A binder for this site on a DUF2000 family protein from Alphaproteobacteria faced a mostly helical surface rich in arginine, lysine and asparagine. Such side chains are flexible and well hydrated, so covering them costs solvation that has to be repaid through charge pairing, hydrogen bonds or close packing. Nothing here was measured: every structure and every effect on binding is a computed prediction.

Target sequence: MFETKIAIIVRDDLATWQKLNVTAFLMSGVTGANPDLIGKPYEDCDGNTYLPMSVQPVIVLSGAANVLPNIRNRARGRGVDTVAYIEEMFATGHDDANRAVFAEHGPDEANTVGIALRADKKIVDKITKGAKMHG

Starting nanobody (VHH): EVKLVESGGGLVQPGGSLRLSCAASGSISRFLEIGWYRQTPGKQRDLVADIFNNGTTNYGDSVKGRFTISRDNTKNTVYLQMNSLKPEDTAVYYCYGETKELEDYWGQGTQVTVSS

Backbone model:
Amino acid sequence: MFETKIAIIVRDDLATWQKLNVTAFLMSGVTGANPDLIGKPYEDCDGNTYLPMSVQPVIVLSGAANVLPNIRNRARGRGVDTVAYIEEMFATGHDDANRAVFAEHGPDEANTVGIALRADKKIVDKITKGAKMHG
Amino acid sequence: EVKLVESGGGLVQPGGSLRLSCAASGSISRFLEIGWYRQTPGKQRDLVADIFNNGTTNYGDSVKGRFTISRDNTKNTVYLQMNSLKPEDTAVYYCYGETKELEDYWGQGTQVTVSS
């Protein structure tokens, strides 16, 4: 049995609304790539049902400007897929515009403001070196 | 079985240069990631630079632009060229390697001192 970890890392200099927005978008990508993360519907004491959510914890970390590119590079080196959010995506209004701005940059040029991944716990811990618990 | 041995540390004046070497007793191709961390007394080890087997490099913010990491697979050696040294670079520098099997290897450390 392998233990996995979900980590979301956001730039520590973002505004609160940006951190919340980035975290939500990044988690959608993790879930889309890993549909088995979504559990059974919730039921309250009266039998009303509610939509399911992740069956495992999501660890949200923060990092300085150099930390996110280092995380991206480590993930690439280990062949781990990531979800990435770049600063220009705050200024876009729709999916096509997001894709267009994302395509303008290579990994060393992009201003990555958020990154997320799911993998074996030990691998995630190695990749996320330099990030800290969001305070 | 791999052992990492650092060399090239010493005393240098501000603005000077040093080149650190990290020799591996086995093949460095087994390392997914190999590079350098540094530590001052009472602090955690901080990333200085590392290099992956595919050539991708990472640098700490305070050294980017001044330090260059490289590897020579034929000599099983990783180099750290340190230019424009500052007193803040004074630390023990450790070679660090991580294999594809998640095994960590640390060298013994070499002292770098930047002072007049």

Residues are numbered sequentially along each chain, without an antibody numbering scheme. In the starting model, the first baseline, the binder's CDR1 and CDR2 lay along the target helix bearing Asn70, Asn73, Arg74, Gly77 and Arg78. Its CDR3 reached the target's Arg78, Lys122, Ile123, Lys126 and Lys129.

## Candidate 1: positions 32 and 58

L32I+N58D was predicted to impair binding. The binder's Leu32 had rested against the target's Gly77 and Arg78, while its Asn58 lay against Asn70 and hydrogen-bonded to Asn73. The variant could not be placed reliably, so its contacts were unknown and neither edit could be singled out.

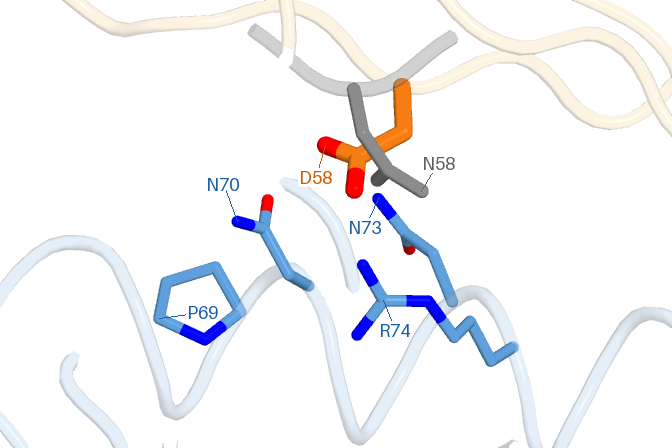
N58D near Pro69, Asn70, Asn73 and Arg74, with the old side chain gray, the new one orange and target residues blue. Here and below, any dashes link polar atoms that lie close in one sampled model; the description keeps to bonds found in a majority of the models.

## Candidate 2: positions 32 and 56

With L32R+T56S, computed binding went down sharply. No dependable binding mode emerged. Arginine put a positive charge where leucine had touched the target's Arg78, and serine removed a methyl group from a residue that had leaned on the target's Asn73. Repulsion, lost packing or both may have been responsible.

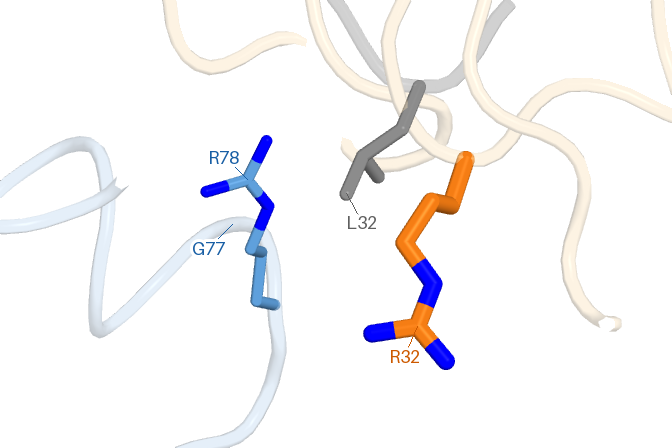
L32R beside the target's Gly77 and Arg78.

## Candidate 3: position 50

The predicted effect of D50R was negative. The binder's Asp50, in CDR2, had only grazed the target's Arg74, and the variant's placement was uncertain. Reversing a charge next to a basic surface probably mattered even without a close contact.

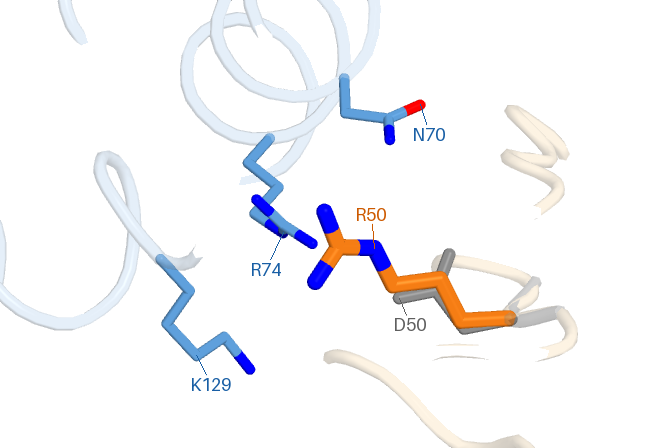
D50R, laid onto the baseline's pose, near the target's Asn70, Arg74 and Lys129.

## Candidate 4: position 98

E98V ranked worse. The binder's Glu98, in CDR3, had formed salt bridges with the target's Arg78 and Lys129 and lain against Lys126. Valine cannot pair with these charges, which likely explained why the model no longer settled on a clear complex.

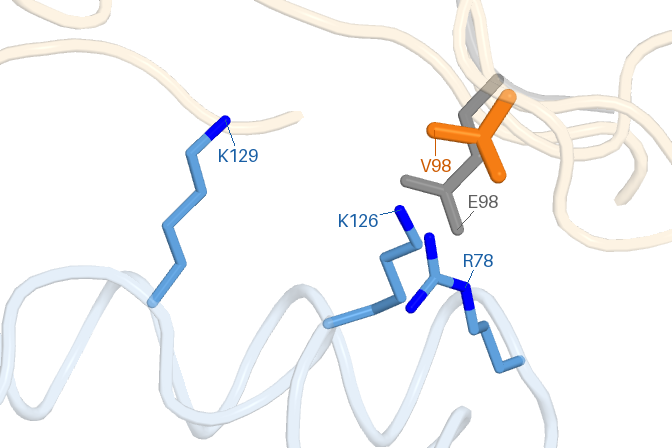
E98V among the target's Arg78, Lys126 and Lys129.

## Candidate 5: position 58

N58I was predicted to improve binding and became the baseline. Isoleucine gave up the hydrogen bond to the target's Asn73 but still packed against Asn70 and Asn73, and now reached Arg74. A nonpolar side chain apparently suited this patch, perhaps by covering the carbon portions of those residues.

Other contacts shifted too. The binder's Glu33 switched its salt bridge from Arg74 to Arg78, Asn54 gained a hydrogen bond to the Arg76 backbone, and Thr56 met Gly77. Its Leu32 lost contact with Gly77, and Glu98 lost its bridge to Lys129.

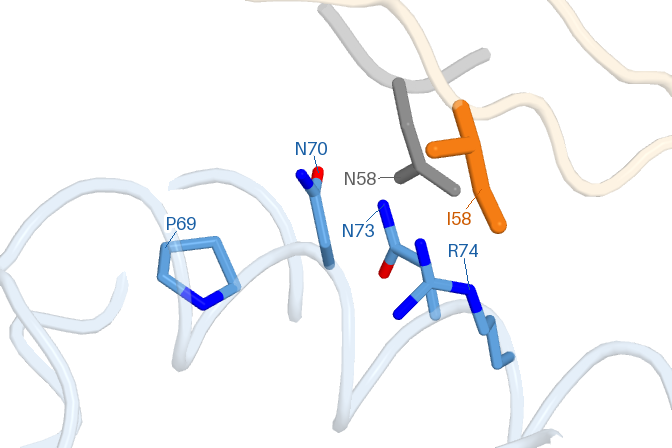
N58I beside the target's Pro69, Asn70, Asn73 and Arg74.

## Candidate 6: positions 32, 59, 102 and 104

L32P+Y59K+L102D+D104E was predicted to be damaging. The binder's new Asp102 gained salt bridges with the target's Lys122 and Lys126, but Glu104 did not keep the bridge that Asp104 had made to Lys126. Pro32 lost the packing on Arg78, and position 59 still only brushed Asn70. New charge pairs thus did not guarantee a net gain.

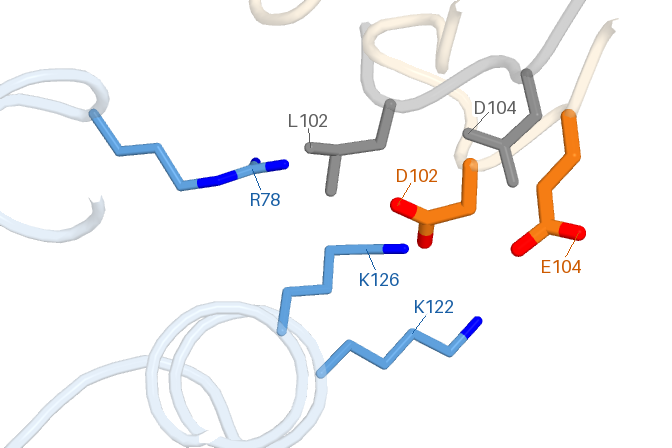
L102D+D104E near the target's Arg78, Lys122 and Lys126.

## Candidate 7: position 56

Computed binding went down steeply with T56H. The binder's Thr56 had sat against the target's Asn73 and Gly77, and the variant found no trustworthy placement. Glycine lets a neighbor come close to the helix backbone, and a histidine ring was plausibly too bulky for that spot.

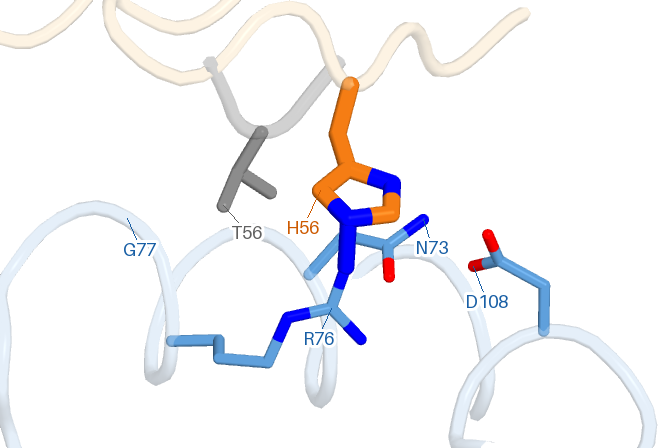
T56H with the target's Asn73, Arg76, Gly77 and Asp108.

## Candidate 8: positions 32, 33, 54 and 58

L32H+E33D+N54D+I58H ranked far worse. The edits replaced the binder's nonpolar packing residues at 32 and 58 with polar rings, shortened the acid paired with the target's Arg78, and removed the amide at the position hydrogen-bonded to the Arg76 backbone. Without a credible model of the complex, the loss could not be apportioned.

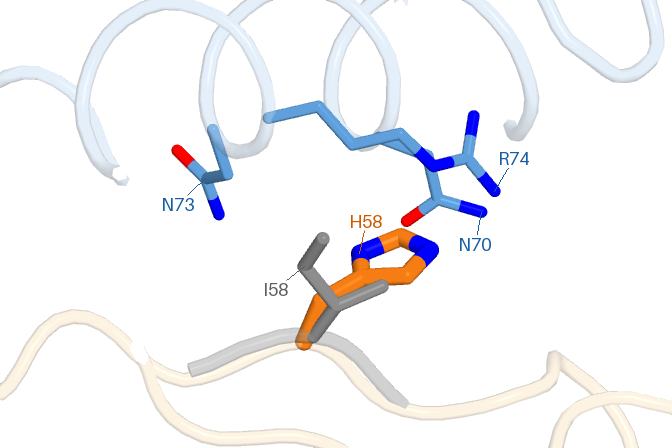
I58H, laid onto the baseline's pose, near the target's Asn70, Asn73 and Arg74.

## Candidate 9: positions 32 and 104

For L32S+D104Y, the predicted effect was negative. The binder's Leu32 had packed against the target's Arg78 and its Asp104 had paired with Lys126, whereas neither replacement held a lasting contact. Serine was probably too small to reach, and tyrosine lacked the charge.

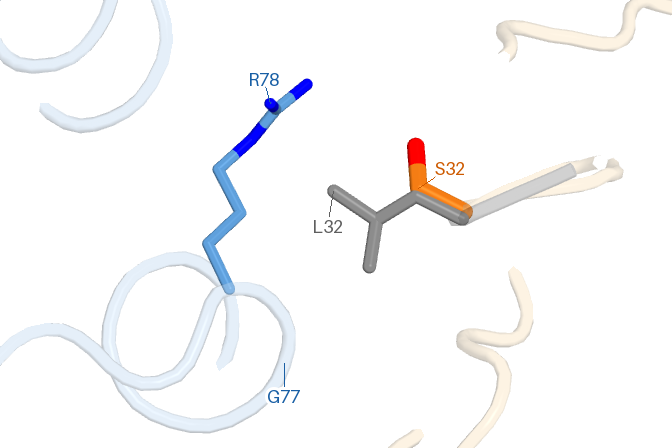
L32S beside the target's Gly77 and Arg78.

## Candidate 10: positions 32 and 59

L32I+Y59F was predicted to be advantageous, and both edits entered the baseline. The binder's Ile32 packed against the target's Arg78 as leucine had, and Phe59 stayed at the fringe of Asn70, so the contacts did not explain the gain. L32I had also been in candidate 1, which cast suspicion on N58D there, although the backgrounds differed.

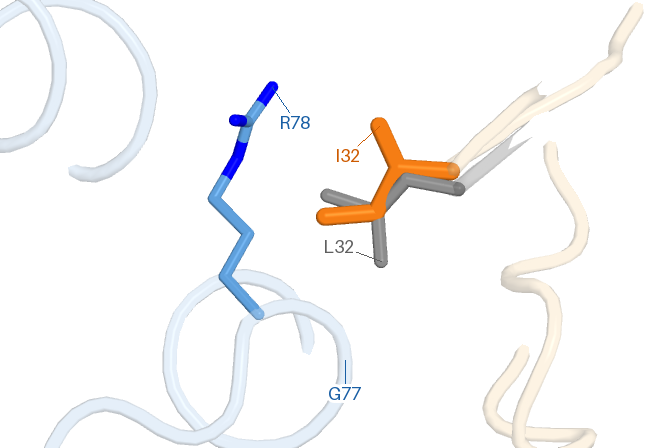
L32I beside the target's Gly77 and Arg78.

## Candidate 11: positions 56 and 98

Computed binding went up with T56V+E98D, which became the baseline. Valine is shaped like threonine, with a methyl in place of the hydroxyl, and the binder's Val56 added the target's Arg76 to its contacts with Asn73 and Gly77. Asp98 retained the salt bridges that Glu98 by then made to Arg78 and Lys126. Closer packing or a less flexible acid could each have contributed.

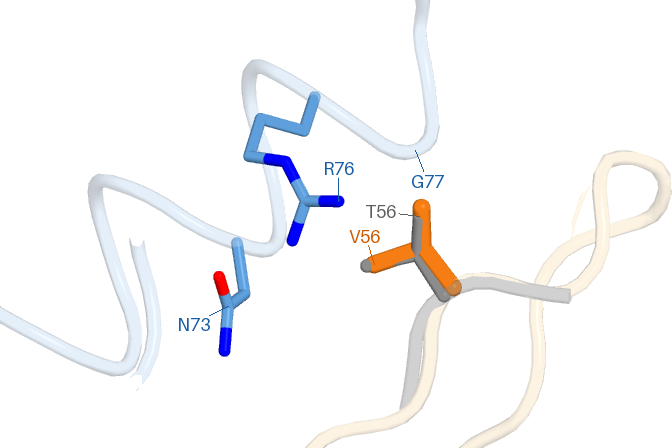
T56V against the target's Asn73, Arg76 and Gly77.

## Candidate 12: positions 53, 57, 59 and 104

N53S+T57L+F59L+D104E ranked better, and all four edits were carried forward. The binder's Ser53 and Leu59 lost faint contacts with the target's Gly77 and Asn70, respectively, and Leu57 remained marginal to Asn73. These changes offered no clear explanation. Glu104 kept the bridge to Lys126, unlike in candidate 6, where the neighboring Asp102 may have competed for that lysine.

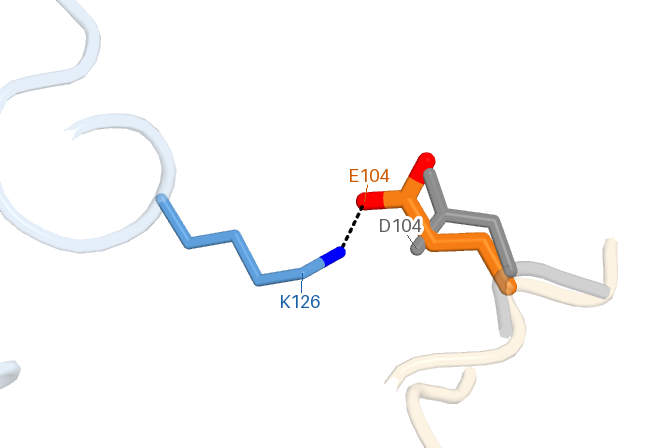
D104E beside the target's Lys126.

## Candidate 13: positions 57 and 98

L57V+D98E was predicted to impair binding. The binder's position 57 still skimmed the target's Asn73, and Glu98 bridged the same Arg78 and Lys126 as Asp98, leaving the loss unexplained. Together with candidate 11, this hinted at a preference for aspartate, though that exchange was never tested alone.

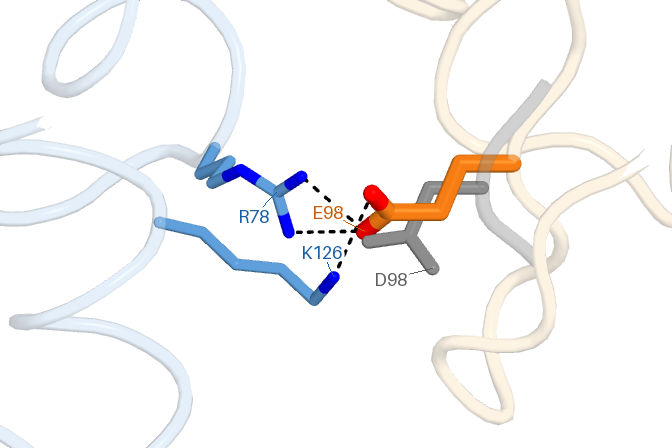
D98E with the target's Arg78 and Lys126.

## Candidate 14: position 58

I58L was predicted to be tolerated, with essentially no change, and the baseline kept isoleucine. The binder's Ile58 by now packed only against the target's Asn73, while leucine also reached Asn70 and Arg74. The broader contact brought no advantage, suggesting that aliphatic character mattered more than branching.

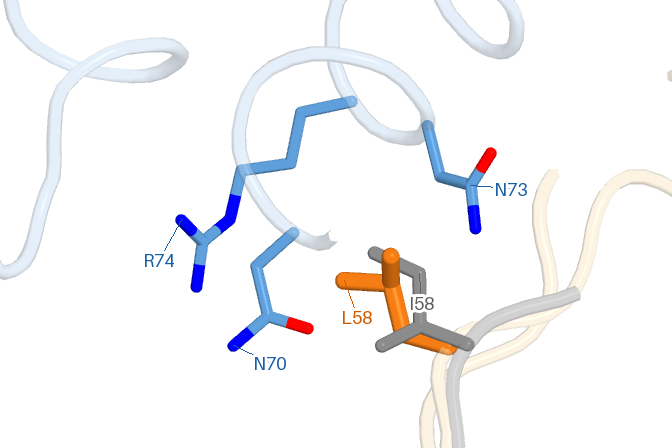
I58L beside the target's Asn70, Asn73 and Arg74.

## Candidate 15: positions 98 and 102

The predicted effect of D98V+L102I was strongly negative. The binder's Ile102 preserved leucine's packing against the target's Lys122, Ile123 and Lys126, and Glu104 gained packing on Lys126. Val98, however, lost the salt bridges and scarcely reached Arg78 or Lys126. Since valine alone had been damaging here in candidate 4, the missing acid was the likelier cause.

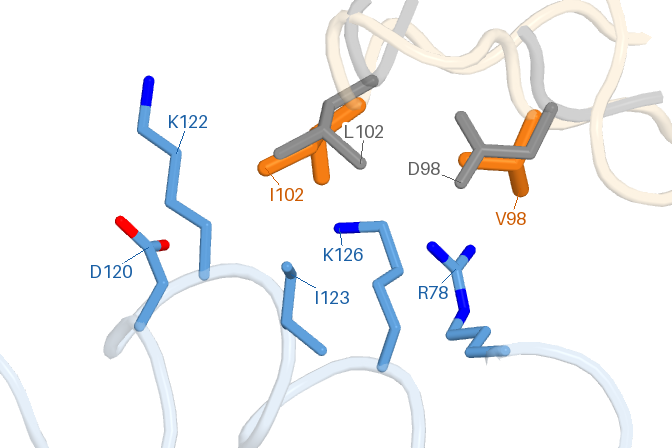
D98V+L102I near the target's Arg78, Asp120, Lys122, Ile123 and Lys126.

## The design and its site

Candidate 12 was the best overall. It ranked far better than the start, with a confidently predicted interface, and carried L32I+N53S+T56V+T57L+N58I+Y59L+E98D+D104E.

Final sequence: EVKLVESGGGLVQPGGSLRLSCAASGSISRFIEIGWYRQTPGKQRDLVADIFSNGVLILGDSVKGRFTISRDNTKNTVYLQMNSLKPEDTAVYYCYGDTKELEEYWGQGTQVTVSS

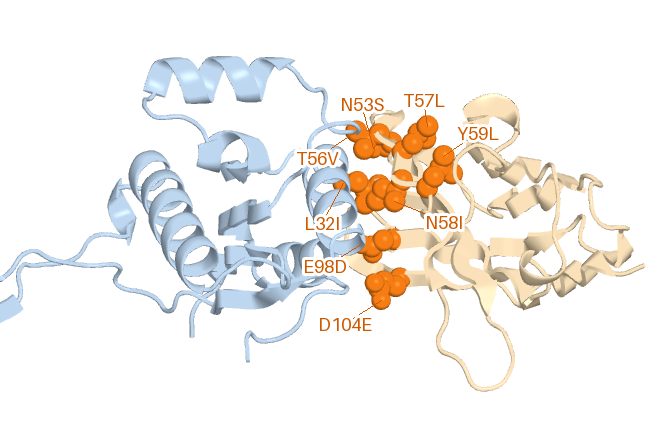
The final complex, with the target pale blue, the binder pale orange and side chains that differ from the start as orange spheres.

The predictions favored acids facing the target's Arg78 and Lys126: the binder's Glu33 for the arginine, aspartate or glutamate at 104 for the lysine, and above all an acid at 98, perhaps best aspartate, for both. Around these they favored nonpolar packing, with isoleucine or leucine at 32 against Arg78 and at 58 against Asn73, and a compact valine at 56 over Gly77. The binder's Leu102 covered Lys122, Ile123 and Lys126, its Asn54 bonded to the Arg76 backbone, and its Phe52, never varied, lay over Arg74, Gly77 and Arg78.

The clearest things to avoid were arginine at binder position 50, histidine at 56 and loss of the acid at 98. Polar residues or proline at 32, and aspartate or histidine at 58, were also disfavored, though only in combination with other edits.